Designing a minibinder against a bacterial DOG1 domain-containing protein

The target is a largely helical DOG1 domain-containing protein from bacteria, possibly one domain of a longer chain, and the binder is an 88-residue miniprotein.

Target sequence: MDGAVVERLRALHPETTASLLATEAEAAASTDPSILQLCHHRLAHMLGGEVSSPATAVDPAKLAALDSWWDSPLFTDAERAHLAFTEQYVLSVGSISDADVDKLLEFGSPRQVYDFVNALFVMDQVQRLEMVARVVL

Starting binder: MYRRAIRYVAAIYELARELLEEYVEDDRTDEEAFRKFLERLQKINVFVRKFYKYFKELFSEDDIEITEEQYEELREEMREGLRELRES

Predicted complex (target, then binder):
């Protein structure tokens, strides 16, 4: 989350801000950082925004290709599966199918998939909150 | 299989996301309204994290499939809790 936005949120409600930052850090530590950063960037772009934090674990060439990831040879099958899941999550969580989950399970344990889905939600929440805060504050 | 539990967690996150979107749809623009929204958001996050940790304890590294009864019970508890959060 952008530092200026964080400071404005902290001034407004310090307890909630501290809790959100701790939750974001915990989620980022729970799963593969490169896959999560790719999915966070795709999610932010689908929401009409951008990721404010540095992309420390992702190849810049992959970020540049992310808008058309389905047509790019740069992405592994694991990355493709997680990006597809992310798009379905953003468009309609209720339409996530067993097949979508099974595809993630090809690349991780049920525990790892569960941690990724939680981390994706946290990134979604943080992204949306930042976008609202930029308008309201 | 764990895919039902994963889909259930995603559905919980959808409900929490809907509550965030309700704030945006209310067209609230003043700082005091946003402060109250942040308090509500914290309650939602505490609730969601409680269920995330609970489901995580049901899964070991390799492992425990949630029964249909456990799934429906947790889903019912989640819906009831979120309704209470919406009313507060």
């Amino acid at each position: 989350m952008d530092g200026a936005v964080v400071e404005r949120l902290r001034a407004l409600h310090p307890e909630t801000t501290a809790s959100l930052l701790a939750t974001e850090a915990e989620a980022a530590a729970s799963t593969d950082p490169s896959i999560l950063q790719l999915c966070h960037h795709r999610l932010a772009h689908m929401l009409g925004g951008e990721v404010s934090s540095p992309a420390t674990a992702v190849d810049p060439a992959k970020l540049a290709a992310l808008d058309s990831w389905w047509d790019s040879p740069l992405f592994t099958d694991a990355e493709r599966a997680h990006l597809a899941f992310t798009e379905q999550y953003v468009l309609s969580v209720g339409s996530i199918s067993d097949a979508d989950v099974d595809k993630l399970l090809e690349f991780g344990s049920p525990r790892q998939v569960y941690d990724f889905v939680n981390a994706l939600f946290v990134m979604d929440q943080v992204q949306r909150l930042e976008m609202v805060a930029r308008v309201v504050l | 299989m764990y895919r039902r539990a994963i889909r259930y967690v995603a559905a919980i996150y959808e409900l929490a996301r809907e509550l965030l979107e309700e704030y945006v749809e209310d067209d609230r623009t003043d700082e005091e309204a946003f402060r109250k929204f942040l308090e509500r958001l914290q309650k939602i996050n505490v609730f969601v994290r409680k269920f995330y940790k609970y489901f995580k304890e049901l899964f070991s590294e390799d492992d425990i499939e949630i029964t249909e009864e456990q799934y429906e019970e947790l889903r019912e508890e989640m819906r009831e809790g979120l309704r209470e959060l919406r009313e507060s």

The site is a broad helical surface running from the target's V101, P110 and Y114, past F121, to L129, V132 and L12, with charged residues such as E26, D98, R111 and R128 along the way. Two binder helices lie against it. All the structures and binding effects here are computed, and none has been measured. Each variant is made from, and compared with, the best design so far, which I call the working design.

Y13K/R17E/N45S has much lower predicted affinity. In the starting binder, Y13 rests on the target's V117, N118 and F121, while R17 makes a salt bridge with the target's D124 and a hydrogen bond to the Y89 backbone. Binder N45 is marginal. Putting an acid near D124 is a plausible cause, but the variant has no reliable pose and the three swaps cannot be separated.

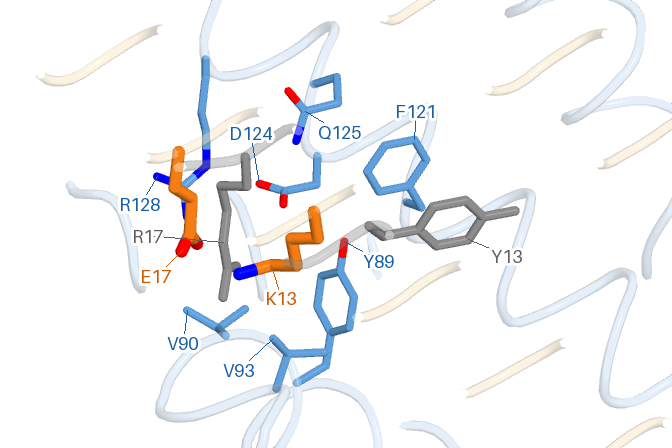
Y13K and R17E near the target's Y89, F121, D124 and R128, with old side chains gray, new ones orange and target residues blue. The close-ups each come from a single predicted structure, whose polar contacts are dashed; only those that persist from model to model count as bonds in the text.

E39D/L41R/Y52F is expected to be a far weaker binder, again without a dependable pose. The swaps shorten a side chain lying on the target's H13, put a charge where leucine meets the target's Q125 and L129, and remove the hydroxyl from a tyrosine that hydrogen-bonds to the target's D115. Any of these could contribute.

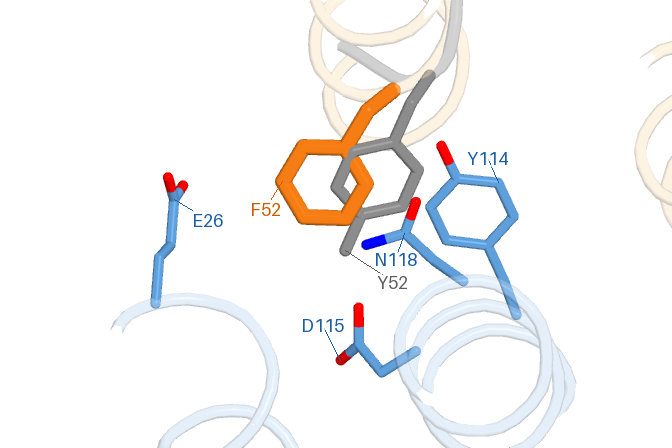
Y52F with the target's E26, Y114, D115 and N118.

E31D leaves predicted affinity about the same. The shorter acid no longer reaches the target's L12, and binder Q42 loses its hydrogen bond to the target's S19, so neither contact seems essential. The starting binder remains the working design.

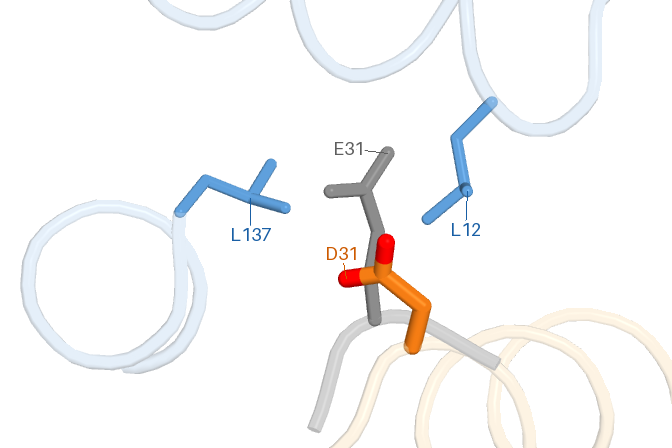
E31D with the target's L12 and L137.

Y13R also makes little difference to predicted affinity and is not kept. Like the tyrosine, arginine lies on the target's F121 and hydrogen-bonds to N118. A long side chain with a polar tip can apparently stand in for the ring.

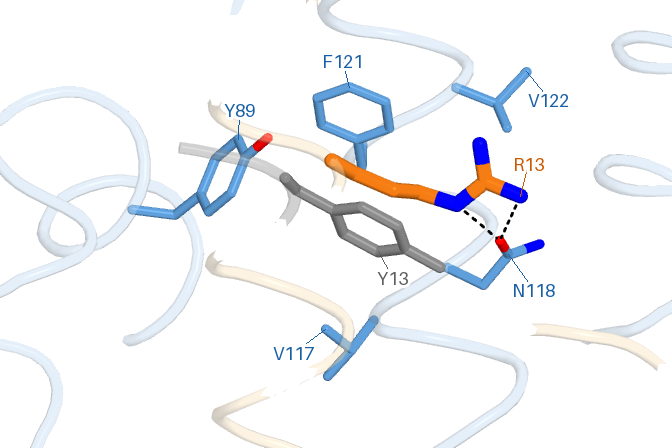
Y13R with the target's V117, N118 and F121.

Y2L is expected to be a stronger binder and becomes the working design. The tyrosine touches only the target's P110, whereas leucine settles among V101, L105, P110, V113 and Y114. A branched aliphatic side chain probably fits this hydrophobic pocket better than a flat ring with a hydroxyl. Further along the helix, binder A5 and V9 gain contacts with the target's Y114 and F121, respectively, although the hydrogen bond from binder Y13 and the salt bridge from binder E21 drop out.

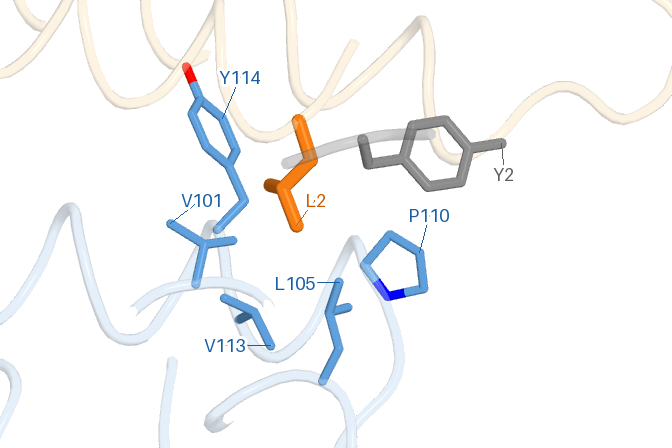
Y2L with the target's V101, L105, P110, V113 and Y114.

With L20Y/N45Y/F55H, predicted affinity is lower. Binder Y20 adds hydrogen bonds to the target backbone at Q125 and L129, but Y45 gives up the ones asparagine makes to the target's S19 and T23 in the working design. H55 only grazes the target's Y114, on which phenylalanine sat. Those losses may outweigh the gain, though no single swap can be blamed.

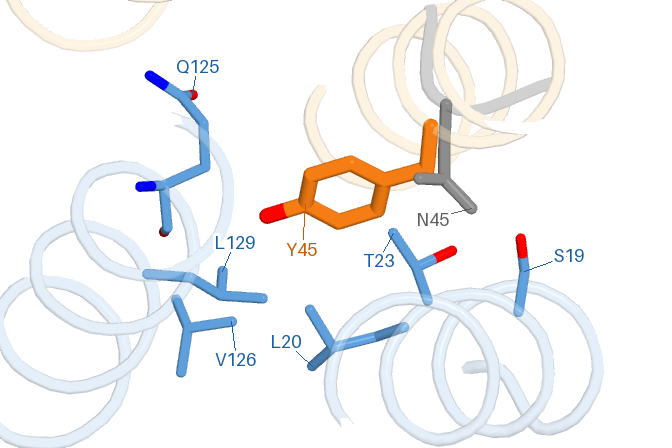
N45Y with the target's S19, L20, T23 and Q125.

R35V/I44L/S60E is expected to be a weaker binder. Valine still touches the target's L12 but cannot replace arginine's hydrogen bond to that residue's backbone, and binder position 44 hardly engages the target either way. Binder E60 gains a salt bridge to the target's R111, which is not enough to rescue the combination.

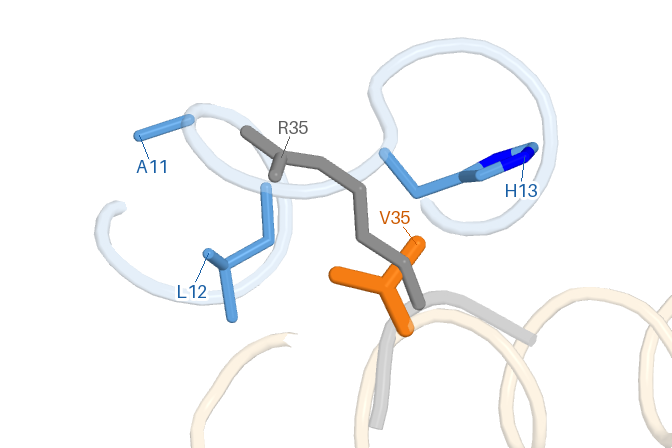
R35V with the target's A11, L12 and H13.

V48A gives higher predicted affinity and is carried forward. In the working design the valine only brushes the target's N118, and alanine makes no lasting contact, so the effect looks indirect. Binder F51 and Y52 gain backbone hydrogen bonds to the target's Y114, and binder L20 reaches the target's L129. The smaller side chain may let the helices seat more comfortably.

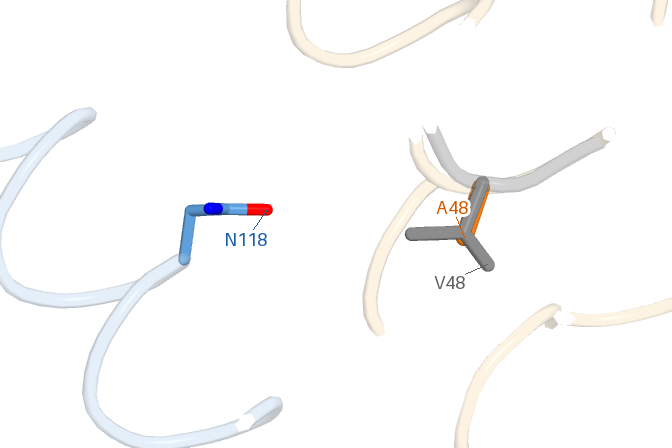
V48A beside the target's N118.

For E21D, predicted affinity is essentially unchanged, and the glutamate stays. It is only loosely in touch with the target's R128 at this stage, so little is lost when aspartate falls short.

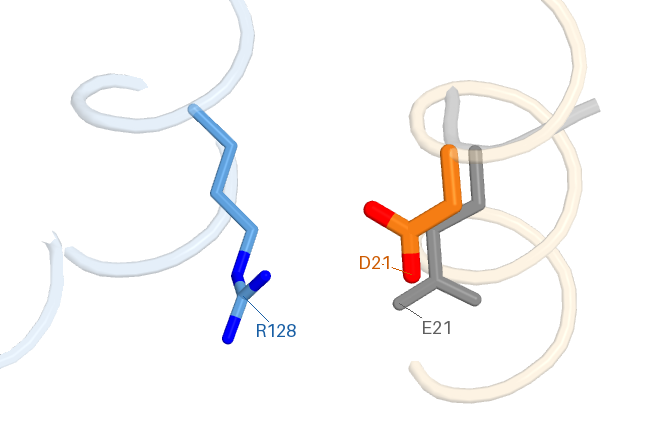
E21D beside the target's R128.

L2K/E21I/F59Y is expected to be a much weaker binder. Lysine abandons the whole pocket that leucine filled and merely skims the target's D98. Binder Y59 loses the phenylalanine's packing against the target's R111 and Y114, and I21 makes no stable contact. Emptying the pocket is the likeliest cause, since a charged group is costly to bury, but that swap is not tested alone.

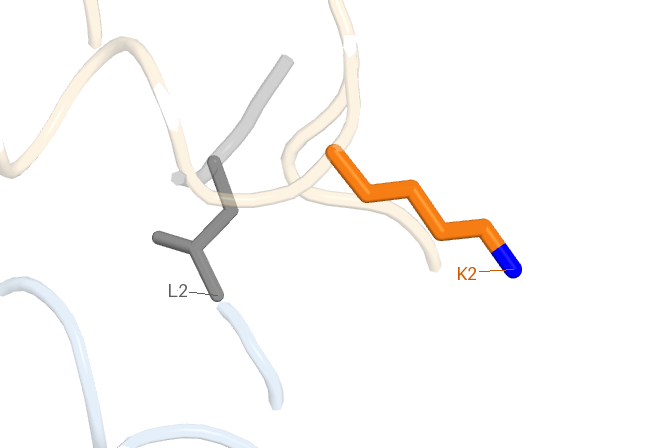
L2K, with the old binder laid onto the new pose and no target residue near enough to draw.

L38R on its own makes predicted affinity far lower. The leucine nestles against the target's L9 and H13, and with arginine there is no credible pose. I infer that this mostly nonpolar spot cannot accommodate a long, charged side chain.

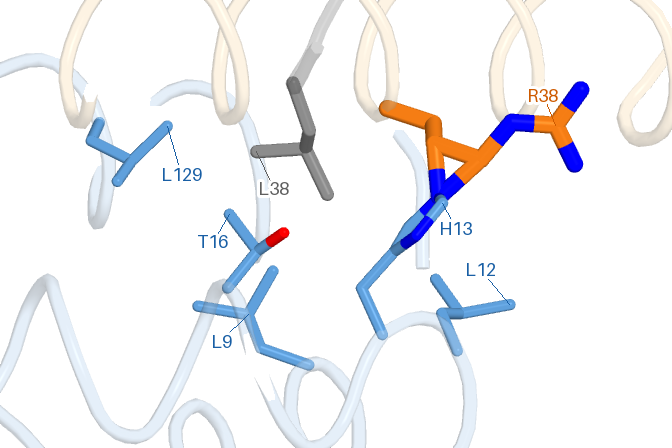
L38R with the target's L9, L12, H13, T16 and L129.

F37I is expected to bind about as well as the working design and is set aside. The ring only just reaches the target's L129 and isoleucine makes no consistent contact, as suits a position at the fringe of the interface.

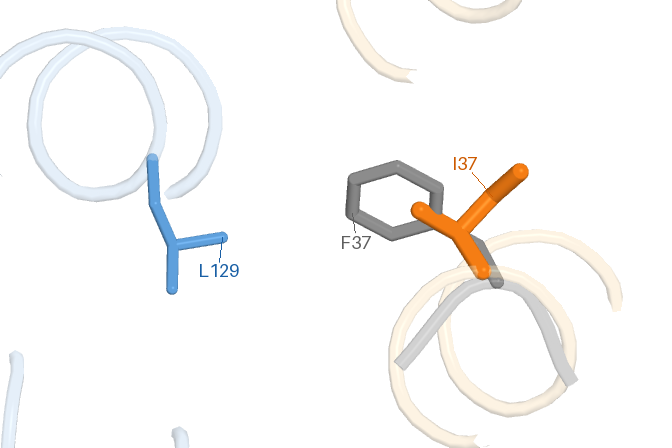
F37I beside the target's L129.

After K53R, predicted affinity holds level. Arginine turns a glancing contact with the target's E26 into a salt bridge, but an exposed ion pair competes with water and may be worth little. The lysine is retained.

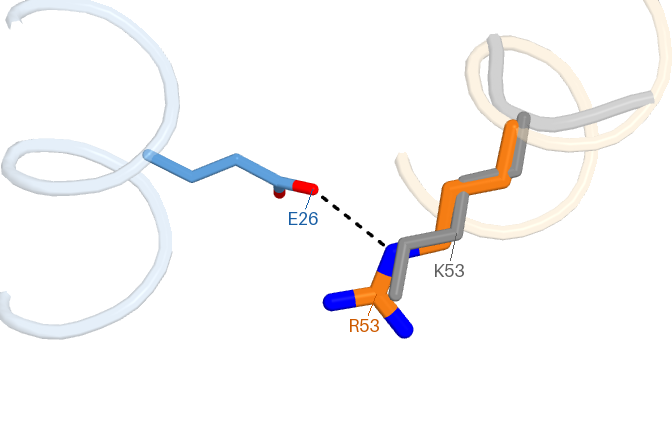
K53R beside the target's E26.

L20F brings no real change in predicted affinity and is not adopted. The ring keeps leucine's contacts with the target's R128, L129 and V132 and adds Q125, while binder V24 loses its hold on the target's V132. There seems to be room for an aromatic here, but no reward.

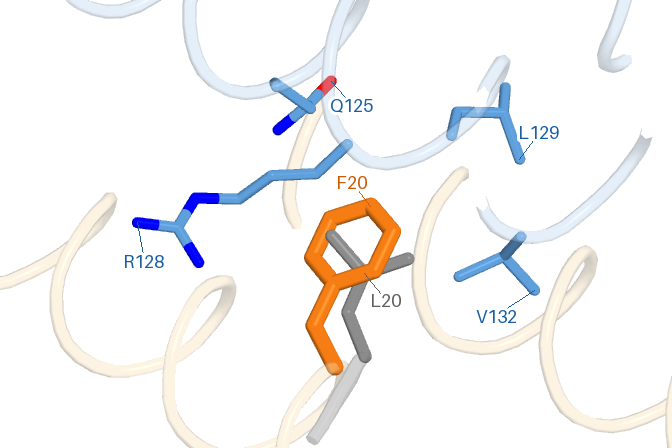
L20F with the target's Q125, R128, L129 and V132.

Y23F is likewise neutral for predicted affinity, so the tyrosine remains. Both rings lie on the target's V136, suggesting that the hydroxyl contributes little.

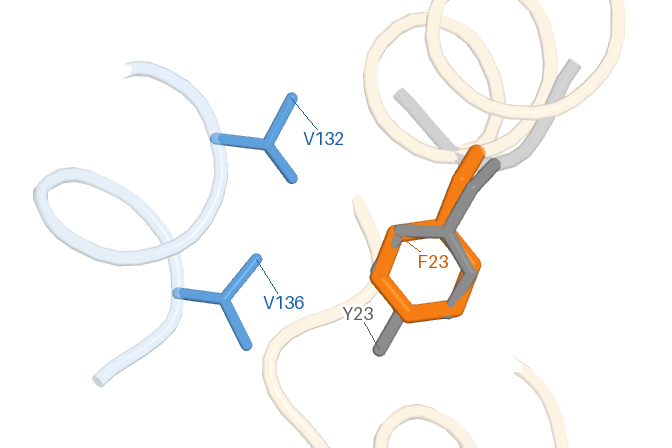
Y23F with the target's V132 and V136.

V9G/R17Q/T29F is expected to be about as strong a binder as the working design, which stays in place. Glycine gives up most of valine's packing on the target's Y114 and F121, while phenylalanine in the binder's loop gains a contact with the target's V136. Glutamine trades the salt bridge with the target's D124 for a hydrogen bond and removes a positive charge from beside the target's R128. Gains and losses may cancel, but in this combination binder position 17 need not be charged.

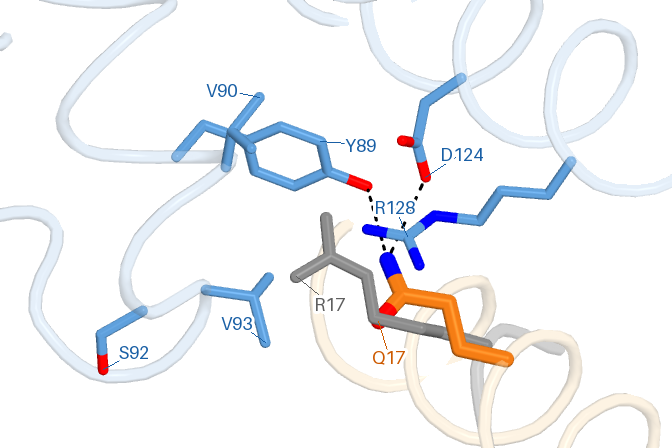
R17Q with the target's Y89, V90, V93, D124 and R128.

F51H/K56S/D62G has higher predicted affinity and becomes the working design. Binder K56 formed a salt bridge with the target's D115 but also sat near the like-charged R111. Serine gives up both interactions and makes a backbone hydrogen bond to R111, and binder S60 now hydrogen-bonds to it too. Binder H51 loses the backbone bond to the target's Y114, and position 62 stays clear of the target. Relief of charge repulsion is a reasonable explanation, though the swaps are only tested together.

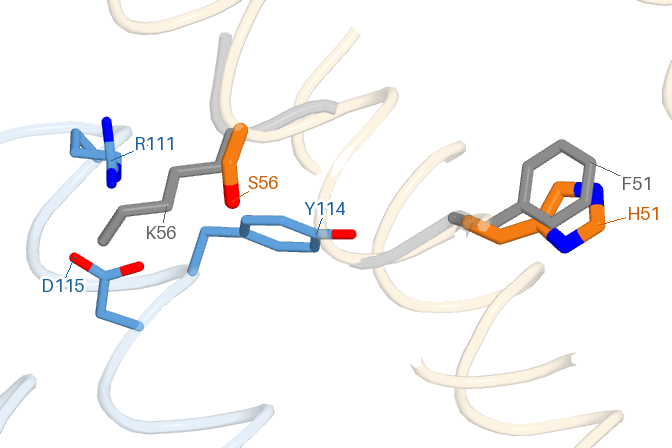
K56S and F51H with the target's R111, Y114 and D115.

The best design overall carries Y2L/V48A/F51H/K56S/D62G. It has a confidently modelled interface and is expected to be a much stronger binder than the starting one.

Final binder: MLRRAIRYVAAIYELARELLEEYVEDDRTDEEAFRKFLERLQKINVFARKHYKYFSELFSEGDIEITEEQYEELREEMREGLRELRES

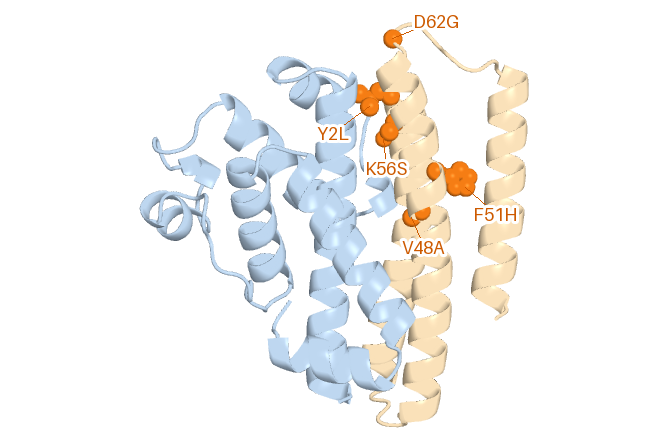
The whole final complex, with the target pale blue, the binder pale orange and side chains that differ from the start as orange spheres.

For this target, the predictions favor hydrophobic anchors at both ends of the site. Binder position 2 wants leucine in the pocket formed by the target's V101, L105, P110, V113 and Y114. At the other end, binder L38 meets the target's L9, H13 and L129, flanked by binder F34, whose broad contacts are never tested by a swap, and L41. The binder's aromatic Y52, F55 and F59 gather around the target's Y114, and the variants that alter them all have lower predicted affinity, though always alongside other swaps.

Elsewhere, the predictions favor alanine over valine at binder position 48 and, more tentatively, a small neutral residue at 56, facing the target's R111. Binder position 13 accepts tyrosine or arginine over the target's F121, and 17 suits a hydrogen-bond donor toward the target's D124. The modest swaps at binder positions 21, 23, 31, 37 and 53 change little, as does phenylalanine at 20. The clearest thing to avoid is arginine at 38, with charges at 2 and 41 and an acid at 17 also suspect. Added salt bridges at the rim bring no evident gain in predicted affinity.